# A nanobody on a TIM-barrel edge: design review

The target is a xylose isomerase-like TIM barrel domain-containing protein from an unclassified member of Candidatus Bathyarchaeota, a group of archaea. The sequence shown may be only one domain of it.

Target sequence: MALESFCYPPFIFHGLDEFSQFIGQFPPEKLGILMDAGHLYQAGIDLDAAVHLFKRRLLDIHVHDAMRDKNYREATHLPIGKGTIDFPRLIDLLRQVSYDGWLTLEVRGNEQEIVRSREYLESLVGSSSMS

The binder is a nanobody, a single antibody domain that reaches its target mainly through three loops, CDR1, CDR2 and CDR3. Residues in both chains are numbered straight along the sequence, not by an antibody scheme.

Starting binder sequence: QVQLQESGGGLVQAGGSLRLSCAASGRTFSDYNMGWFRQAPGKEREFVAAVTRSGKNTYYADSVKGRFTISRDNAKNTVFLQMNSLKPEDTAVYYCAGGQRIGFLDRTSYYDYWGKGTQVTVSS

Predicted complex (target, then binder):
């Protein structure tokens, strides 16, 4: 079974510990994760911990910039650079867990902001060593 | 390594439908995210649709959303593109593509393997 498990809390979890307990009941081939990096970040979740928890369950990564502890709608889907997510670190983490899927850009902005956000992230994924 | 071959192209009148197929050969088709791209004369190859390796997530270019449906049958090593309500501006060579790397699914650089293409011509 592949579930849309995190963009919205279909599981109503307060943090990674509860999430870990729930998903640990299923083998990775039975439960995959769509990780929304911006919404996790806004919710105060440590992205390092989330990537390591999900790793072989990761099916897709939704990327957009975000702020911590702001109104969800106003503090997510930001152009890359308008929030505070460390994207070089996130890409490095995905490499460390051998993520072989793709990224989905979910930036809300004008055409130029969307293109610049994609180009920046493409430069990170095209580099063999970013730290 | 994967080899891809498209079929199902042809001539169709505006408002009509076509179904494209992409047959994959190779051991690990189910490990690839798959996409469809198209290229009209004098234009760059553009994204049409993509589907994750599990078949659970699909993505569409805005210009085809609601009219085209991508799907896959991993048992048959095949990807499909159902094209409905076709318009003259859909005329292009359609390419199937497969990739495994980290990247953006709507970029040609994501995909490592490409088919030879099939012509779709929509007349008014």
């Amino acid at each position: 079974m592949a579930l849309e498990s995190f963009c919205y809390p279909p599981f109503i979890f307060h943090g990674l510990d509860e999430f870990s307990q729930f998903i640990g009941q299923f083998p990775p081939e039975k439960l995959g994760i769509l990780m929304d990096a911006g919404h996790l970040y806004q919710a105060g979740i440590d992205l390092d911990a989330a990537v390591h928890l999900f790793k072989r369950r990761l099916l897709d990564i939704h990327v957009h910039d975000a702020m911590r502890d702001k109104n969800y709608r106003e503090a997510t889907h930001l152009p890359i650079g308008k929030g505070t997510i460390d994207f070089p670190r996130l890409i490095d983490l995905l490499r460390q867990v051998s993520y072989d899927g793709w990224l989905t850009l979910e930036v809300r902005g004008n055409e130029q902001e969307i293109v610049r956000s994609r180009e920046y992230l493409e430069s990170l994924v095209g580099s063999s060593s970013m730290s | 390594q994967v080899q891809l071959q498209e079929s199902g192209g042809g001539l169709v009148q505006a408002g009509g439908s076509l179904r494209l197929s992409c047959a994959a050969s190779g051991r690990t088709f189910s490990d690839y995210n798959m996409g469809w791209f198209r290229q009209a004369p004098g234009k760059e190859r553009e994204f049409v649709a993509a589907v994750t390796r599990s078949g659970k997530n699909t993505y569409y270019a805005d210009s085809v959303k609601g009219r085209f449906t991508i799907s896959r049958d991993n048992a048959k090593n095949t990807v499909f593109l159902q094209m409905n309500s076709l318009k003259p501006e859909d005329t292009a060579v359609y390419y199937c593509a497969g990739g495994q790397r980290i990247g953006f699914l709507d970029r040609t650089s994501y995909y490592d393997y490409w088919g030879k293409g099939t012509q779709v011509t929509v007349s008014s």

Every structure and every change in binding described here is computed by a model; nothing has been measured at the bench. Whether any of these designs really binds is unknown.

## The site and the starting contacts

The target's site combines a strand carrying W102, L103 and T104, the loop just before it with Y99, D100 and G101, and helix residues including L94, R118, L121, E122 and V125. It offers a broad aromatic surface at W102, greasy patches around L103 and L121, and charges of both signs.

In the starting model, binder residues N33, A50, T52, Y59 and L105 all lie against W102. R53 pairs with the target's D100. At the tip of CDR3, I102 and F104 cover the greasy patches, while D106 and R107 meet the charged helix.

## The W102 face and the charged helix

Round one makes two swaps in the starting design, which is the first parent sequence: A to I at position 50 and R to N at position 107. A50, in CDR2, rests on the target's W102. R107, in CDR3, forms a salt bridge with E122 but also sits close to R118, which carries the same charge. Bearing the A50I and R107N substitutions, the binder is predicted to bind the target less strongly, so the parent sequence stands. The model settles on no reliable pose, leaving no new contacts to read. Asparagine cannot keep the charge pairing with E122, which may contribute, but the two swaps cannot be separated.

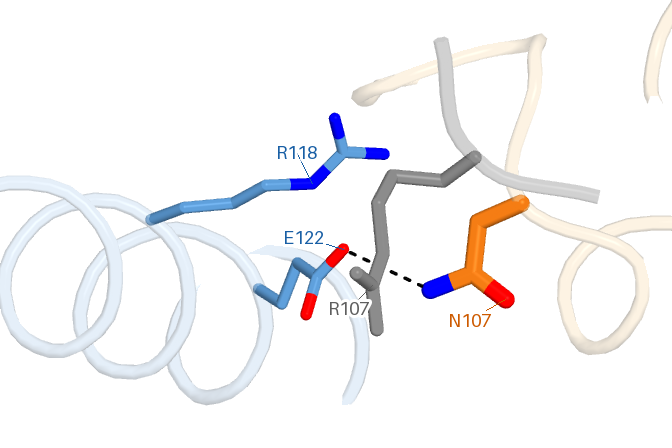
R107N in close-up, with the old side chain in gray, the new one in orange and the target's R118 and E122 in blue. These views use one predicted model apiece and draw its polar contacts as dashes; the description keeps to bonds found in a majority of the models.

Round two swaps G to E at position 103, near the tip of CDR3. The glycine has no side chain to offer; its backbone hydrogen-bonds to the backbone of the target's L103. Here G103E is predicted to lower binding, and the parent sequence is kept. No dependable pose comes back for the variant. A likely reason is size and charge: glutamate brings a bulky, negatively charged side chain to a spot where the binder had none, close to the target.

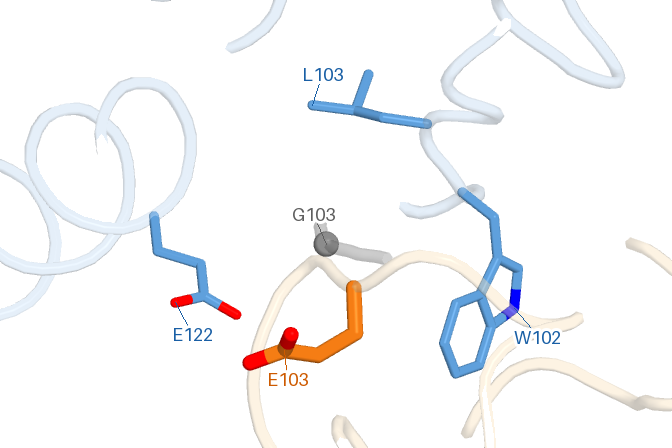
G103E in close-up, with the target's W102, L103 and E122 drawn.

Round three pairs Y to E at position 59 with I to A at position 102. Y59, in CDR2, lies on W102, and I102, in CDR3, nestles among L94, Y99, L103 and V125 of the target. For the Y59E and I102A variant, we'd expect binding to be on par with the running best's, and the parent sequence does not change. The binder adopts a different pose, in which E59 forms a salt bridge with the target's R95 and the backbone of A102 hydrogen-bonds to that of L103. These polar contacts may make up for the lost packing, though the shift in pose blurs any residue-by-residue reading.

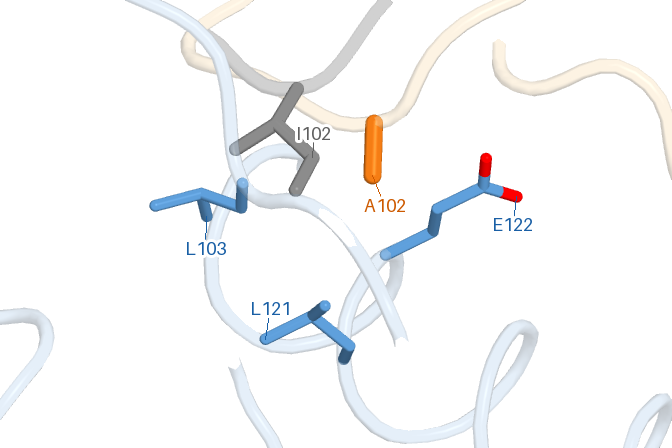
I102A in close-up, the old binder laid onto the new pose, with the target's L103, L121 and E122 drawn.

## CDR2 over W102 and D60

Round four swaps T to I at position 52, in the middle of CDR2, where the threonine rests on W102. Predicted affinity class for T52I: improved. The variant becomes the parent sequence. The contacts do not explain the gain, since I52 shows no steady touch on the target in this model. Isoleucine is greasier than threonine, which could suit a place near W102, but that is only a guess.

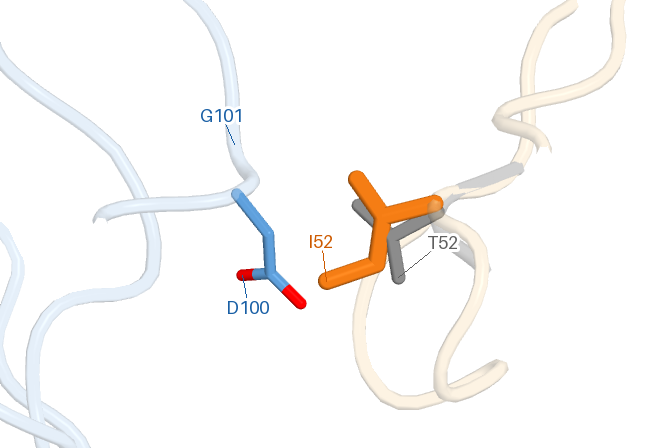
T52I in close-up, the old binder laid onto the new pose, with the target's D100 and G101 drawn.

Round five joins N to T at position 57 with D to F at position 106. In the current parent, N57 of CDR2 only grazes the target's D60, and D106 of CDR3 has a slight contact with R118, a residue it paired with in the starting model. Together, N57T and D106F are predicted to weaken binding to the target, and the parent sequence stays. The variant has no trustworthy pose. Phenylalanine gives up a negative charge that suits the positive R118, a plausible cost, but the threonine swap could share the blame.

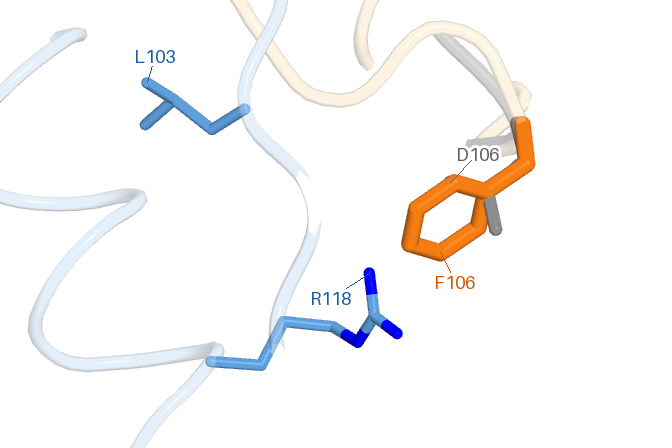
D106F in close-up, the variant laid onto the earlier design's pose, with the target's L103 and R118 drawn.

Round six returns to position 59 with a single swap, Y to D. The tyrosine hydrogen-bonds to the target's D60 and lies against W102. Bearing the Y59D substitution, the binder is predicted to bind the target with essentially unchanged strength, so the parent sequence is not replaced. D59 still rests on W102 but loses the hydrogen bond to D60, while N57 now packs against W102 as well. That extra contact may offset the loss.

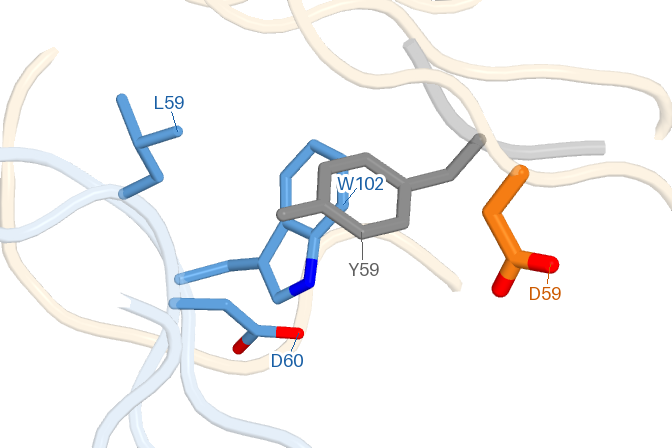
Y59D in close-up, with the target's L59, D60 and W102 drawn.

## The CDR3 tip over L103 and the helix

Round seven combines K to M at position 56 with F to D at position 104. K56, in CDR2, lies along the target's L59. F104, in CDR3, covers L103, R118, L121 and E122. Here K56M with F104D is predicted to lower binding by a wide margin, and the parent sequence remains. No reliable pose survives. Aspartate replaces a large greasy ring with a small charged group, a poor match for L103 and L121, although the pair leaves the share of K56M unknown.

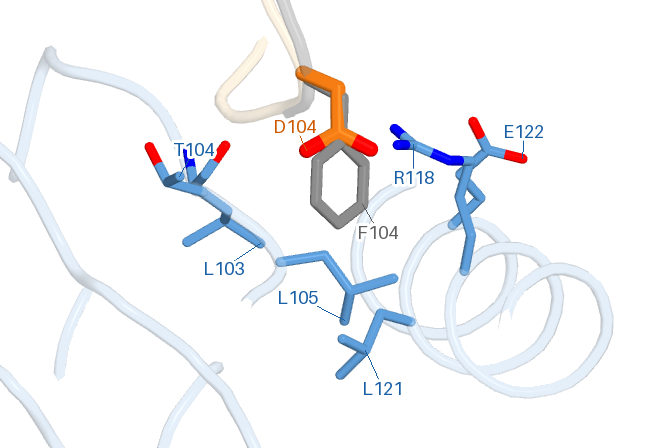
F104D in close-up, the variant laid onto the earlier design's pose, with the target's L103, T104, L105, R118, L121 and E122 drawn.

Round eight changes two neighbors, G to I at position 103 and F to L at position 104. The glycine supplies the backbone hydrogen bond to L103, and the phenylalanine covers the same four target residues as before. For the G103I and F104L variant, we'd expect binding to be far weaker than the running best's; the parent sequence is retained. Once more the model finds no firm pose. The added bulk at 103 and the lost ring at 104 could each do harm, and this round cannot tell them apart.

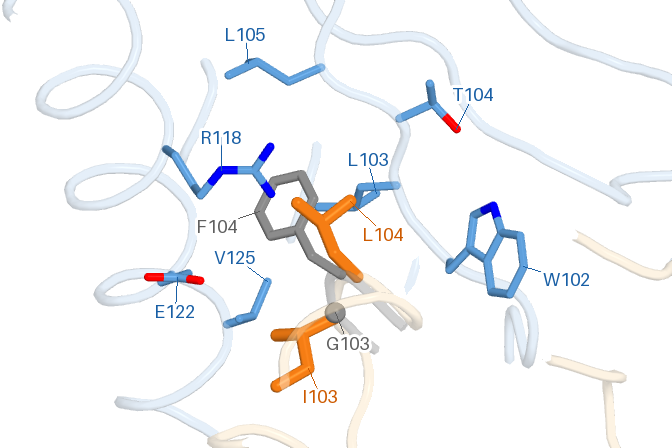
G103I and F104L in close-up, the variant laid onto the earlier design's pose, with target residues including L103, R118, E122 and V125 drawn.

## The flank of CDR3: positions 105, 107 and 110

Round nine puts arginine at two places, L to R at position 105 and Y to R at position 110. L105 lies on the target's W102, whereas Y110 has no steady contact. Predicted affinity class for L105R with Y110R: improved. Both swaps are carried into the new parent sequence. R105 still lies on W102 and adds a hydrogen bond to T104, while R110 only brushes V125 and G126. Q100 now packs against D100, and R107 no longer packs against R118. A long, polar-ended side chain at 105 can serve both W102 and T104, which may help, but the credit cannot be divided between the two swaps.

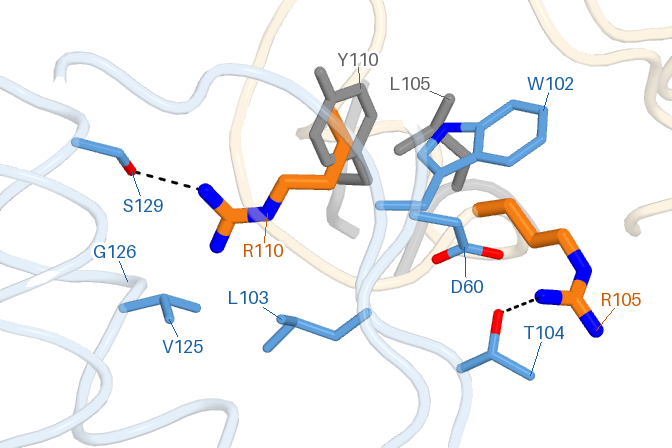
L105R and Y110R in close-up, with target residues including W102, T104, V125 and G126 drawn.

Round ten swaps R to D at position 107. In the current parent, the arginine still pairs with E122 and still sits near the like-charged R118. R107D is predicted to strengthen binding to the target by a large step, and it enters the parent sequence. The contacts alone do not account for this: D107 now lies near E122, which shares its negative charge, and Q100 loses its packing on D100. One possible reason is that a negative charge suits the general neighborhood of R118 better than a positive one.

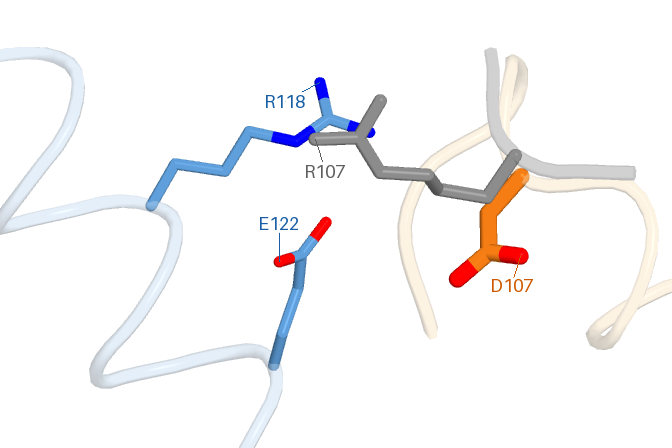
R107D in close-up, with the target's R118 and E122 drawn.

## Aromatic positions 111 and 104

Round eleven swaps Y to W at position 111, toward the end of CDR3, where the tyrosine makes only light contact with the target's W102. Bearing the Y111W substitution, the binder is predicted to bind the target less strongly, and the parent sequence holds. This runs against the contact picture, because W111 packs more fully on W102. The larger side chain may carry a cost elsewhere, but the model's contacts do not show one.

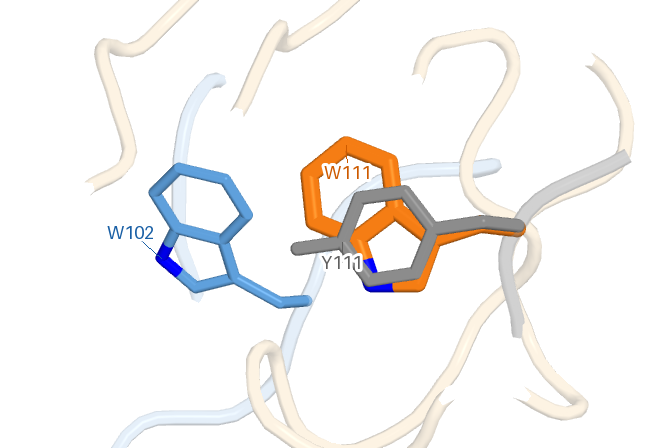
Y111W in close-up, with the target's W102 drawn.

Round twelve swaps F to Y at position 104, on its own. The phenylalanine touches L103, R118, L121 and E122, and the change amounts to one added hydroxyl. Here F104Y is predicted to lower binding substantially, so the parent sequence is unchanged. The variant yields no dependable pose. The likeliest reading is that the extra polar group sits badly against the greasy L103 and L121.

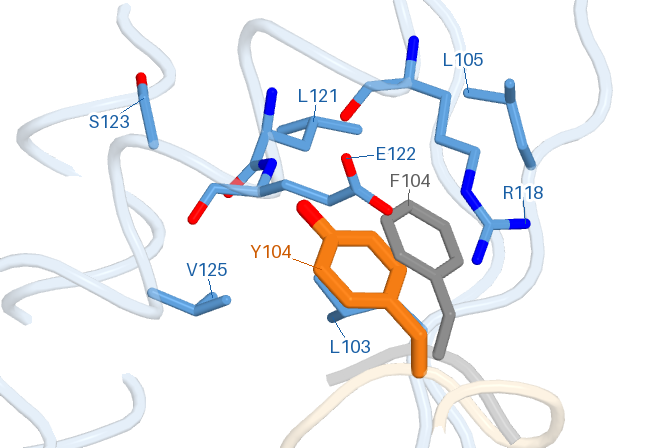
F104Y in close-up, the variant laid onto the earlier design's pose, with target residues including L103, R118, L121 and E122 drawn.

## CDR2 beside L34 and L59

Round thirteen swaps N to L at position 57. The asparagine only skims the target's E4 and L34. For the N57L variant, we'd expect binding to be stronger than the running best's, and it becomes the parent sequence. L57 packs against L34 and L59, a natural match of greasy side chains that probably helps. Other contacts appear too: K56 lies on L59, Y111 packs on W102, and the backbone of R101 hydrogen-bonds to that of D100.

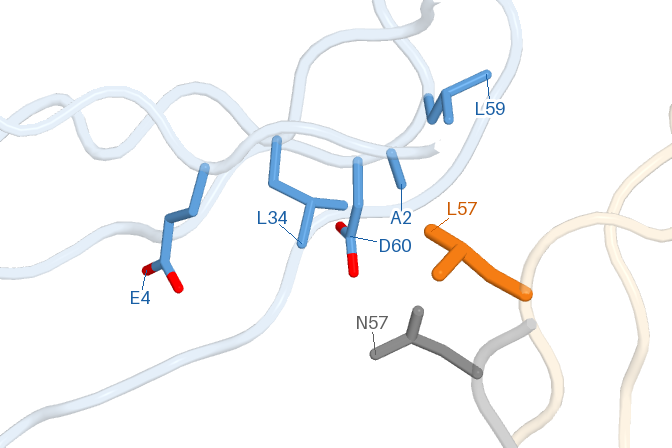
N57L in close-up, with the target's A2, E4, L34, L59 and D60 drawn.

## Around D100, L103 and E122

Round fourteen swaps Q to M at position 100, at the start of the CDR3 contact region, where the glutamine packs on the target's D100. Predicted affinity class for Q100M: unaltered. The parent sequence carries on. M100 packs on D100 much as the glutamine did, which fits the flat result, although the backbone hydrogen bond between R101 and D100 disappears.

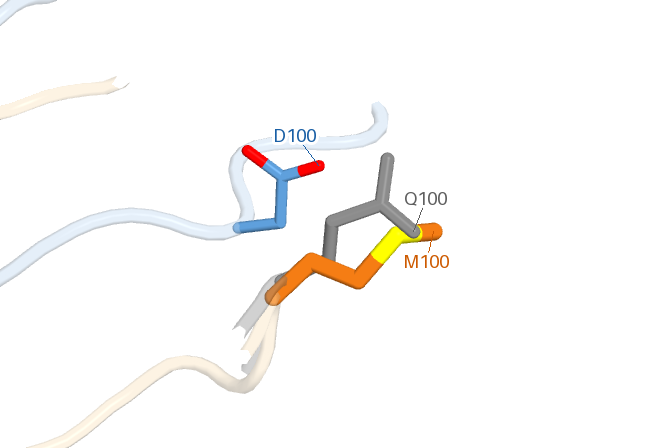
Q100M in close-up, with the target's D100 drawn.

Round fifteen trims two greasy side chains, I to V at position 102 and F to L at position 104. I102 touches L94, Y99, L103 and V125; F104 touches L103, R118, L121 and E122. Together, I102V and F104L are predicted to weaken binding to the target, and the parent sequence is kept. V102 retains only Y99 and L103, and L104 loses L121. K56 also leaves L59, and the R101 backbone bond to D100 goes, while R110 gains packing on V125. Smaller side chains that fill less of the greasy patch are the probable cause, without a way to say which matters more.

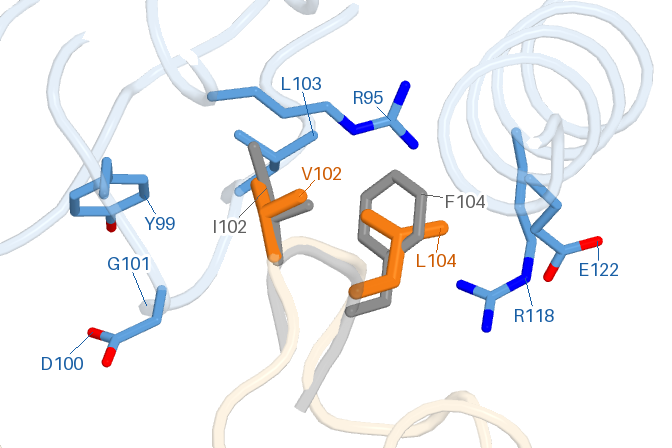
I102V and F104L in close-up, with target residues including Y99, L103, R118 and E122 drawn.

Round sixteen swaps R to N at position 53, in CDR2, where the arginine forms a salt bridge with the target's D100. Bearing the R53N substitution, the binder is predicted to bind the target with much the same strength, so the parent sequence stays in place. N53 makes only slight contact with D100. The salt bridge looks striking in the model, yet its charge pairing may add little to predicted binding.

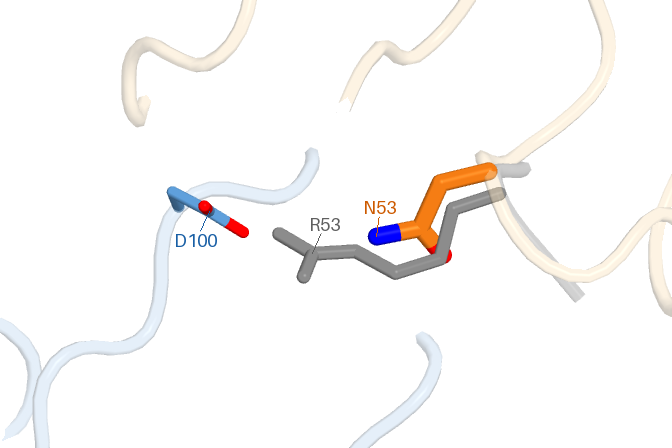
R53N in close-up, with the target's D100 drawn.

Round seventeen swaps V to N at position 51, also in CDR2. The valine has just a marginal contact with the target's W102. Here V51N is predicted to keep binding steady, and the parent sequence does not move. N51 touches W102 as lightly as the valine did, so there is little at this position to gain or lose. The R101 backbone bond to D100 is absent again.

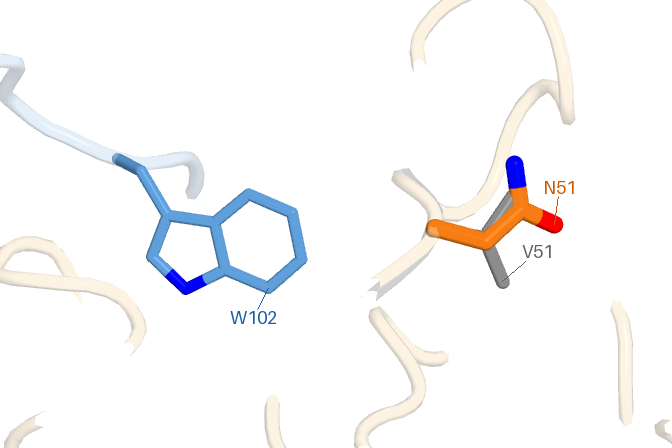
V51N in close-up, with the target's W102 drawn.

Round eighteen swaps D to F at position 107, where the aspartate lies near the like-charged E122. For the D107F variant, we'd expect binding to be weaker than the running best's, and the parent sequence is retained. On paper the contacts grow: F107 packs on R118 and E122, S109 hydrogen-bonds to E122, and R110 forms a salt bridge with it. Only F104's packing on E122 is lost. The loss of negative charge near R118 may outweigh these additions.

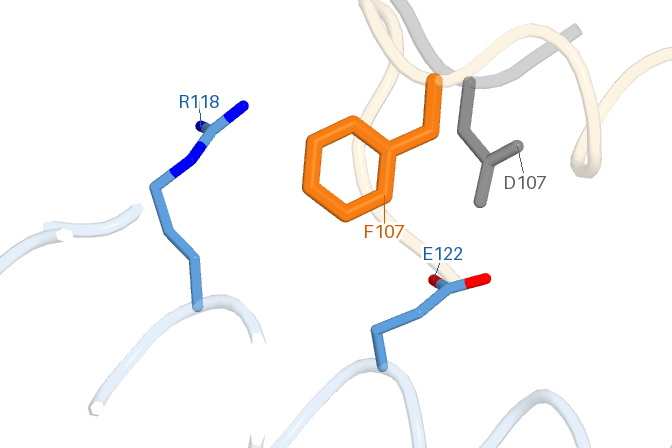
D107F in close-up, with the target's R118 and E122 drawn.

## The design that stands

The best design is the parent sequence left by round thirteen. It carries T52I, N57L, L105R, R107D and Y110R, and its predicted binding is far stronger than the starting design's.

Final binder sequence: QVQLQESGGGLVQAGGSLRLSCAASGRTFSDYNMGWFRQAPGKEREFVAAVIRSGKLTYYADSVKGRFTISRDNAKNTVFLQMNSLKPEDTAVYYCAGGQRIGFRDDTSRYDYWGKGTQVTVSS

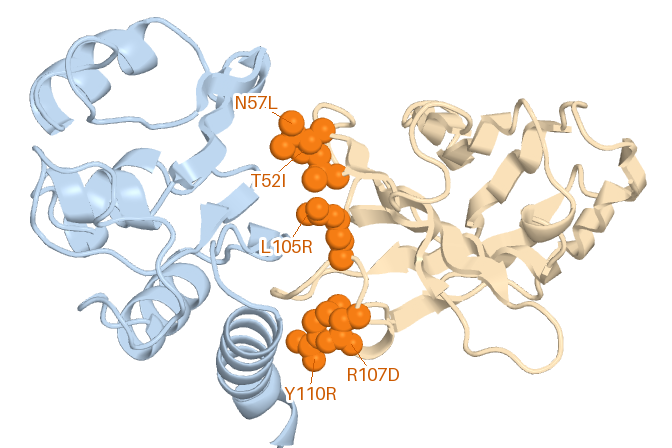
The whole final complex, with the target in pale blue, the binder in pale orange and the side chains that differ from the start as orange spheres.

## What this target wants from a binder

The predictions favor a greasy CDR3 tip above all. Position 104 needs phenylalanine, set against the target's L103 and L121: even the added hydroxyl of tyrosine is costly, and leucine and aspartate fare badly in paired swaps. Position 103 should stay glycine, whose backbone bonds to L103 and, in the final model, to G101 too. Glutamate fails there alone, and isoleucine fails in a pair. Isoleucine at 102 fills its patch well, but its own worth is never isolated.

Beside that tip, position 107 favors aspartate. Arginine and phenylalanine are both predicted to be weaker there, and the contacts only partly say why. Arginines at 105 and 110 help as a pair, with the one at 105 making the clearer contacts, to W102 and T104. Aspartate at 106 pairs with R118 and is worth keeping, though its only trial came alongside another swap.

In CDR2, the predictions favor leucine at 57, against L34 and L59, and isoleucine at 52, which reaches L59 and W102 in the final model. Positions 51, 53, 59 and 100 look forgiving, so they leave room for changes made for other reasons.

What to avoid is bulk at 103, polarity or charge at 104, and trust in contact counts alone. Tryptophan at 111 and phenylalanine at 107 both add packing yet are predicted to bind less well, while the salt bridge from R53 can go at little predicted cost.